Biochemist: An aspartate sits in a loop of this site, a negative charge among leucines, prolines and tyrosines. The target is a nitroreductase family deazaflavin-dependent oxidoreductase from Actinomycetota, possibly just one domain of it.

The target sequence is MPMPKWWGHVNKRVFNPLTMALGKSPVLIHVGRVSGATYRTPLDAHPVDGGYLFILVYGSGSDWVRNVLAAGGARLRVDGREVELAAPRLLGEAEAFRALSEEVTRPPRLLRITEFLRMDLVTA

The starting 66-residue minibinder is MSPSEKMNKILKILKKLLKYLIKKVKKNVKNKKLRKRLIKRIIGGHGWISSIVKQFFAPLIDKEQQ

Predicted structure:
């Protein structure tokens, strides 16, 4: 898949977050709502009480979000283990940041990141 | 606006924000060790910066699995 040409110009020193983002990333394991196929997508998952919370940079219309909502959950590979997540629901900014650790900073408003996804751990 | 155009706009905003924050840290934080740590956190941060990058590539990664 070709990336935009300008991407190569930004990456090495100022924008080396791709390399860091993919290293020990959590990986969401989700089922395609149309294809039925399994996808493994590196994403950040923030621990919250009883589960994980996801910052939806591109909103709830993203395919992985729609897959999770349609399936009622997903699996997550995190910290060397796989866990099962269920009860996906969208949160607004206020509720999300009440649940998140203080260490997680709010995005600038000009990025318009206003949607969050919360899921609960399924205990075996 | 197309997905590529929206992503380009987001990346421009991110670049400006990173430059601004790094400039402020360099101007206002004299302790060399703390300054380097803060700049490292800005560039390699957890949360929304990492999510911008990962979710930008998510559709590509997902499609390559098919």
């Amino acid at each position: 898949m070709p990336m935009p040409k300008w991407w190569g110009h930004v990456n090495k020193r100022v924008f080396n977050p791709l390399t860091m983002a993919l290293g020990k990333s959590p990986v969401l394991i989700h089922v395609g709502r149309v294809s039925g196929a399994t996808y493994r997508t590196p994403l950040d998952a923030h621990p919250v009480d009883g589960g994980y919370l996801f910052i939806l940079v591109y909103g709830s219309g993203s395919d992985w979000v729609r897959n999770v909502l349609a399936a009622g959950g997903a699996r997550l590979r995190v910290d060397g283990r796989e866990v099962e997540l269920a009860a996906p629901r969208l949160l607004g900014e206020a509720e999300a940041f009440r649940a998140l650790s203080e260490e997680v900073t709010r995005p600038p408003r000009l990025l318009r990141i206003t949607e969050f996804l919360r899921m609960d751990l399924v205990t075996a | 606006m197309s997905p590529s155009e929206k992503m380009n706009k987001i990346l421009k905003i991110l670049k400006k924000l990173l430059k601004y924050l790094i400039k402020k840290v360099k101007k206002n934080v004299k302790n060399k060790k703390l300054r380097k740590r803060l700049i490292k956190r800005i560039i390699g941060g957890h949360g929304w910066i990492s999510s911008i990058v990962k979710q930008f590539f998510a559709p590509l990664i997902d499609k390559e699995q098919q």

How do they meet?

Structural biologist: All the structures and effects on binding here are computed, not measured. The binder's second helix makes most of the contacts. Its Ser51 and Lys54 engage that aspartate, the target's Asp44, while its Trp48 lies against a proline-rich loop and its tail reaches the target's Tyr39 and Arg40.

Biochemist: What does L14T+W48V do to the binder?

Structural biologist: It ranks lower than the start, with no reliable pose. In the first helix, Leu14 rests on the target's Phe15. Trp48 hydrogen-bonds to the target's Thr105 and covers Pro107, Pro108 and Leu111. Smaller side chains probably give up nonpolar contact at both places.

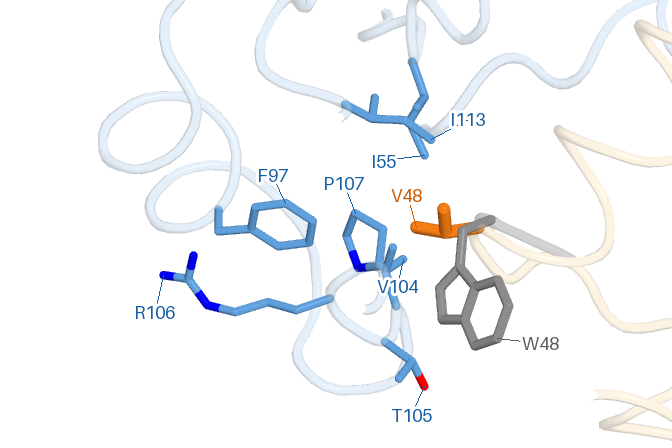
W48V near the target's Thr105, Arg106 and Pro107, with the old side chain gray, the new one orange and target residues blue. Each close-up shows one of several predicted models, with close polar atoms joined by dashes; the text counts only contacts that most of the models share.

Biochemist: And L17M+K54M?

Structural biologist: That design is less likely to bind, by the model, and its placement is uncertain. Binder Leu17 has no steady contact, but Lys54 forms a salt bridge with the target's Asp44 and hydrogen bonds to Ser25 and the Ala21 backbone. Methionine has similar length without the charged amine, a plausible cause.

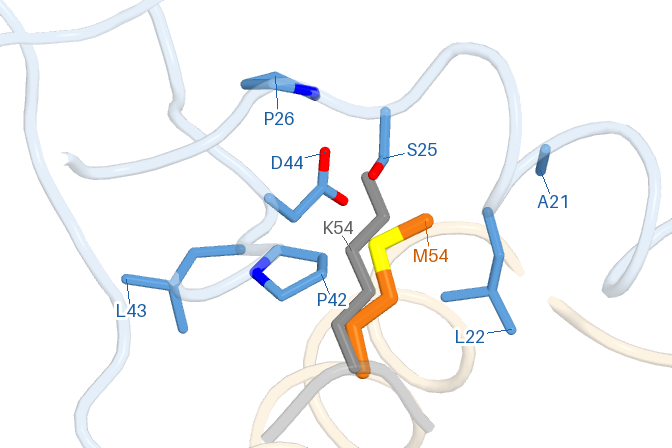
K54M beside the target's Ala21, Ser25 and Asp44.

Biochemist: What about F56G+D62Q?

Structural biologist: It is predicted to bind more tightly and becomes the running best. Gly56 only grazes the target's Tyr58, where the phenylalanine packed. Gln62 keeps the aspartate's contact with the target's Tyr39 but loses Thr41. The pose shifts, bringing binder Ile43 onto the target's Val14. The local losses don't explain the gain; the repositioning might.

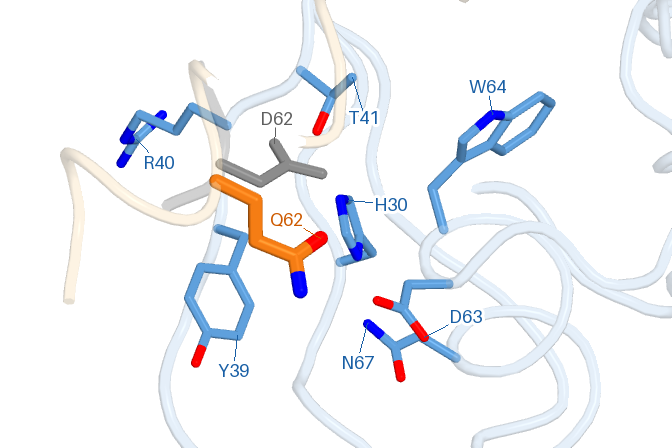
D62Q near the target's Tyr39, Thr41 and Trp64.

Biochemist: Keeping those, what comes of G44S+G45A+K63E?

Structural biologist: It ranks far higher, so it is the new running best. Binder Ser44 hydrogen-bonds to the target's Thr105, whereas the glycine merely brushed Val14. Ala45 and Glu63 make no steady contact, though replacing glycines may stabilize the helix. The pose shifts again: binder Met7 moves from the target's Tyr58 to Pro42, Lys15 gains the Leu22 backbone, and Ile10 and Leu11 leave Tyr58 and Trp7. No single substitution can take the credit.

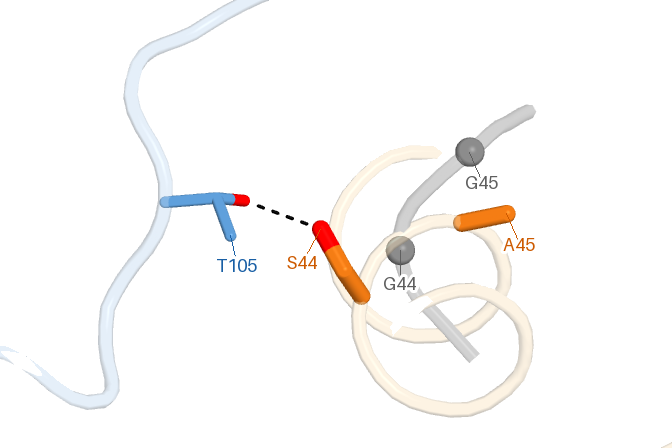
G44S+G45A near the target's Thr105, with the old binder laid onto the new pose.

Biochemist: On that background, K24Q+Q62P?

Structural biologist: Predicted binding is much weaker. Binder position 24 stays off the interface, while Pro62 loses glutamine's contact with the target's Tyr39. Binder Lys54 picks up the target's Pro42, but Ile61 leaves it, and Gln65 releases Arg40. Proline lacks a backbone NH and may distort this end of the helix.

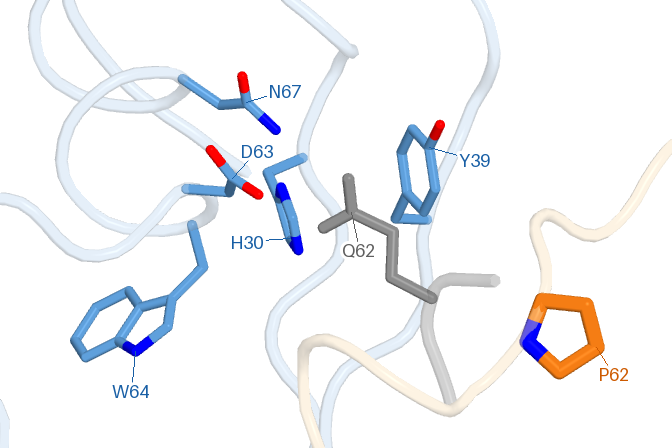
Q62P near the target's Tyr39 and Trp64.

Biochemist: How does W48Y+A58G+Q65E compare?

Structural biologist: It ranks lower than the running best. Tyr48 keeps tryptophan's packing on the target's Ile55 and proline-rich loop, and bonds to the Thr105 backbone. Binder position 58 stays marginal. Glu65 forms a salt bridge with the target's Arg40, but glutamine's bond to that backbone goes, as do binder Gln66's hold on Tyr39 and Gln55's bond to Val57. The new contacts apparently don't repay those losses.

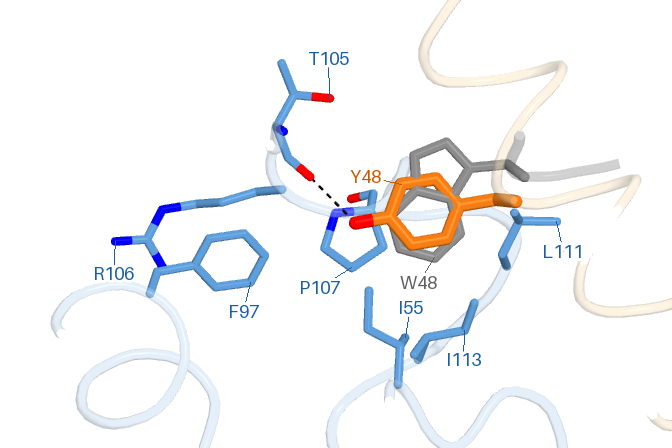
W48Y among the target's Ile55, Thr105, Pro107 and Leu111.

Biochemist: What happens with K15F+S51D?

Structural biologist: The design is predicted to bind far more weakly. Phe15 lies on the target's Pro17 and Ala21, giving up lysine's hydrogen bonds to the Leu22 and Gly23 backbone. Where Ser51 bonded to the target's Asp44, Asp51 brings a like charge, probably repulsive. Binder Lys19 and Ile43 also lose packing.

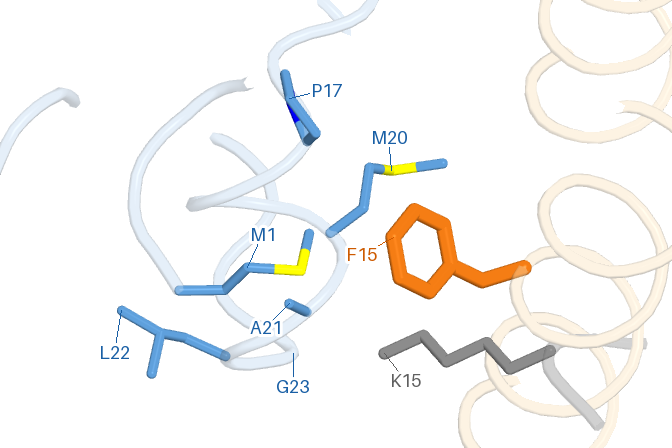
K15F near the target's Pro17, Ala21, Leu22 and Gly23.

Biochemist: And K15I+W48M?

Structural biologist: Much less likely to bind, by the model, with no dependable pose. Isoleucine cannot make Lys15's side-chain hydrogen bonds, and methionine lacks the broad ring that Trp48 lays on the target's prolines. Either could matter.

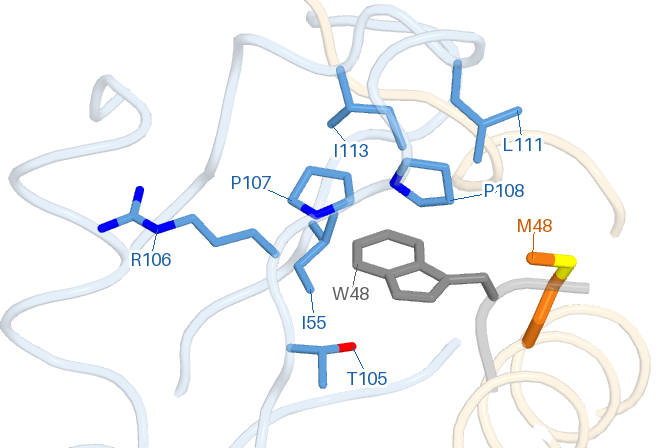
W48M near the target's Thr105, Pro107 and Pro108, with the variant laid onto the earlier pose.

Biochemist: Where does L11A+K54R+Q55R land?

Structural biologist: It ranks far lower, and no convincing complex emerges. Binder Leu11 only skims the target's Ser25. Gln55, however, fits against the target's Leu43, Val57 and Tyr58 and bonds to the backbone of Ile55 and Val57. Arginine may be too long there, and at 54 it keeps the charge but changes the geometry.

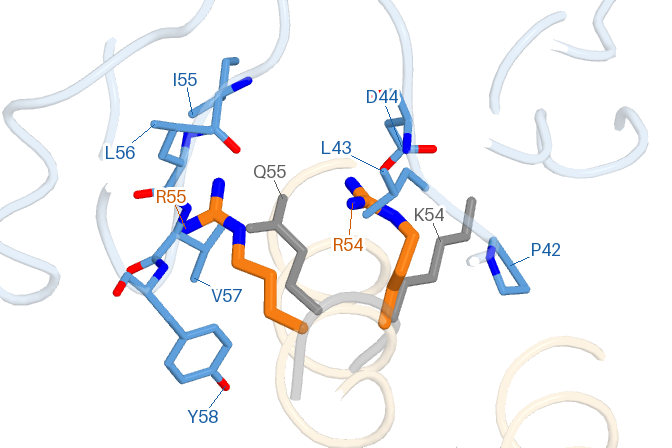
K54R+Q55R near the target's Asp44, Ile55 and Val57, with the variant laid onto the earlier pose.

Biochemist: What about Q55Y+Q62S?

Structural biologist: Binding is predicted to be much weaker. Tyr55 touches the same target side chains but swaps glutamine's backbone bonds for one to the Asp44 backbone. Ser62 scarcely reaches the target's Tyr39. The pose shifts, and binder Lys15, Lys19 and Ile43 lose contacts with the target's Leu22 and Leu18, perhaps to accommodate the ring.

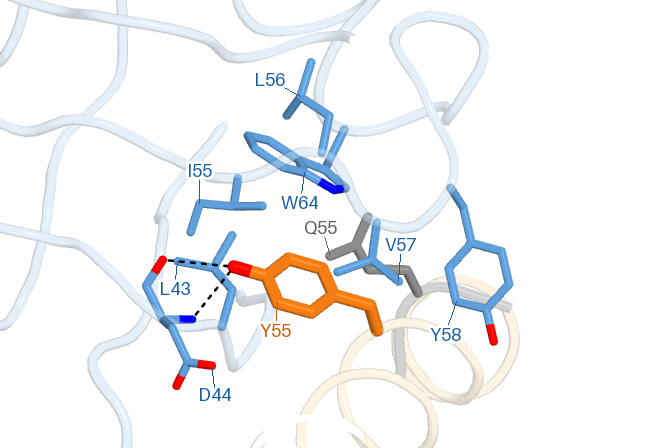
Q55Y among the target's Leu43, Asp44, Val57 and Tyr58.

Biochemist: And K15W+S44L+Q55L?

Structural biologist: That ranks far lower, without a trustworthy pose. The binder's Lys15, Ser44 and Gln55 all hydrogen-bond to the target, at Leu22 and Gly23, Thr105, and Ile55 and Val57 respectively. Hydrophobic replacements probably leave those partners unsatisfied.

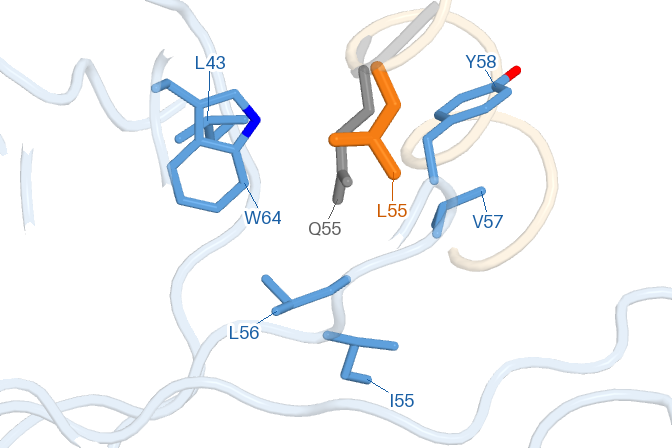
Q55L near the target's Leu43, Ile55 and Val57, with the variant laid onto the earlier pose.

Biochemist: How does L11I+G47F fare?

Structural biologist: It is predicted to bind more weakly. Ile11 loses leucine's faint contact. Gly47 just brushed the target's Asp44, whereas Phe47 lies on the target's Met20 and His46. Binder Leu18 gains the target's Leu22, but the binder's own His46 leaves Ala21, and Trp48 loses its bond to Thr105. The added bulk may displace its neighbors.

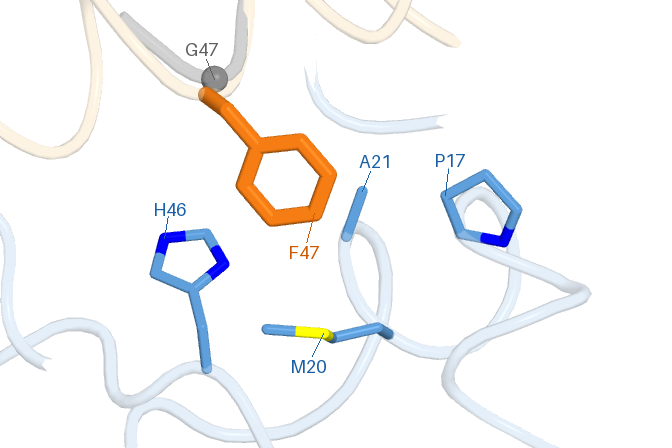
G47F near the target's Met20, Ala21 and His46.

Biochemist: What of L11I+S51A+K54E?

Structural biologist: By the model it is far less likely to bind, and its position is unresolved. Binder position 11 is peripheral. Ala51 lacks the hydroxyl that bonds to the target's Asp44, and Glu54 puts a negative charge where lysine pairs with it, so attraction probably becomes repulsion.

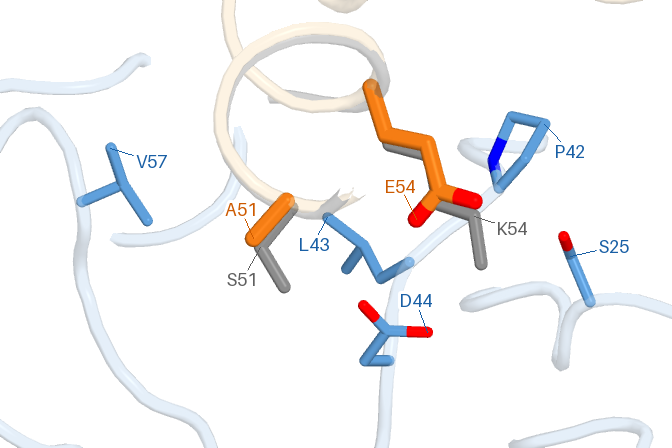
S51A+K54E near the target's Ser25 and Asp44, with the variant laid onto the earlier pose.

Biochemist: And L18F+Q55W?

Structural biologist: It ranks much lower, with no credible pose. Binder Leu18 only grazes the target's Leu18, Ala21 and Leu22. Both substitutions add bulk, and tryptophan probably cannot reproduce Gln55's bonds to the target backbone.

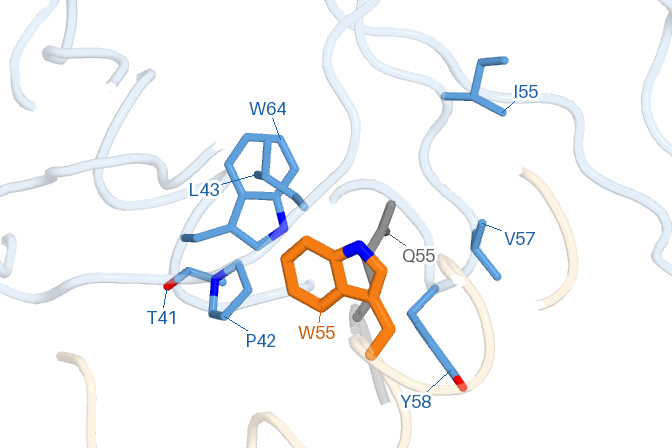
Q55W among the target's Leu43, Val57, Tyr58 and Trp64.

Biochemist: What does I22L+Q55R+Q62S give?

Structural biologist: Far weaker predicted binding, and an uncertain placement. Binder Ile22 hardly meets the target's Leu18, and serine shortens the side chain resting on Tyr39. Arg55 now appears with Lys54 intact, which adds suspicion to replacing Gln55 without isolating it.

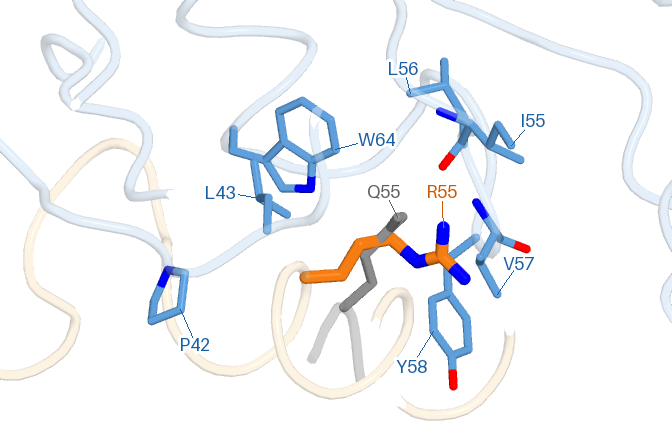
Q55R near the target's Ile55, Val57 and Tyr58, with the variant laid onto the earlier pose.

Biochemist: How about K54R+Q55M+Q65F?

Structural biologist: The design is much less likely to bind, by the model, which cannot place it reliably. Met55 is close to glutamine in size but has no amide. Phe65 likewise lacks the amide that reaches the target's Arg40 backbone, and Arg54 may fit differently between the target's Ser25 and Asp44.

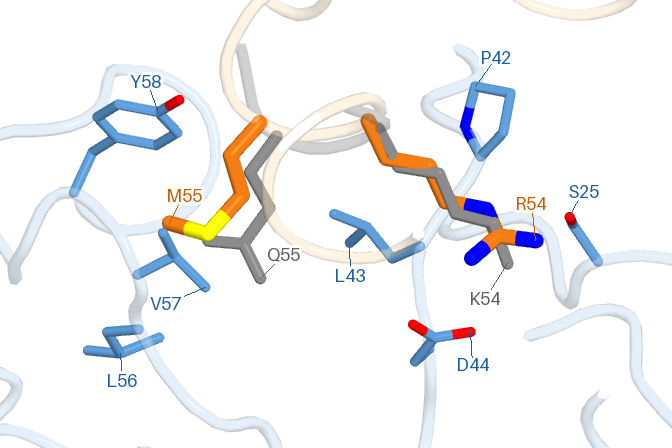
K54R+Q55M near the target's Ser25, Asp44 and Val57, with the variant laid onto the earlier pose.

Biochemist: And K24R+Q62P?

Structural biologist: It ranks far lower. Binder position 24 again makes no steady contact, and the losses at the target's Tyr39, Pro42 and Arg40 repeat those of K24Q+Q62P. The shared proline is the likely cause.

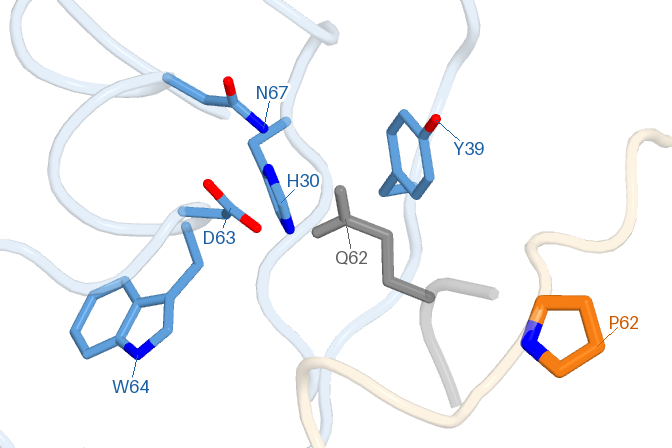
Q62P beside the target's Tyr39, Asp63 and Trp64.

Biochemist: Which design is best overall?

Structural biologist: The one carrying G44S+G45A+F56G+D62Q+K63E. It ranks far higher than the start and has a confidently predicted interface, though whether it really binds is unknown.

Its sequence is MSPSEKMNKILKILKKLLKYLIKKVKKNVKNKKLRKRLIKRIISAHGWISSIVKQGFAPLIQEEQQ

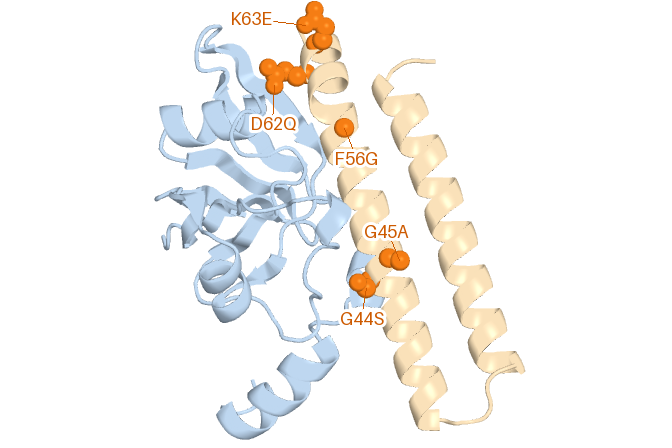
The whole final complex, with the target pale blue, the binder pale orange and side chains that differ from the start as orange spheres.

Biochemist: So what does this target want from a binder?

Structural biologist: The substitutions come in groups, so each preference is an inference. At the center, the predictions favor a hydroxyl at binder position 51 and lysine at 54 for the target's Asp44, with glutamine at 55 bonding to the backbone of Ile55 and Val57. They favor tryptophan at 48 against the target's prolines, serine at 44 for Thr105, and lysine at 15 for the Leu22 and Gly23 backbone. Binder Ile43 and Ile61 supply nonpolar packing, and glutamines at 62, 65 and 66 hold the target's Tyr39 and Arg40.

The predictions disfavor negative charge facing Asp44, proline at binder position 62, bulk at 47, and smaller side chains at 48. They also consistently disfavor designs that replace Lys54 or Gln55, even with residues of similar charge or size.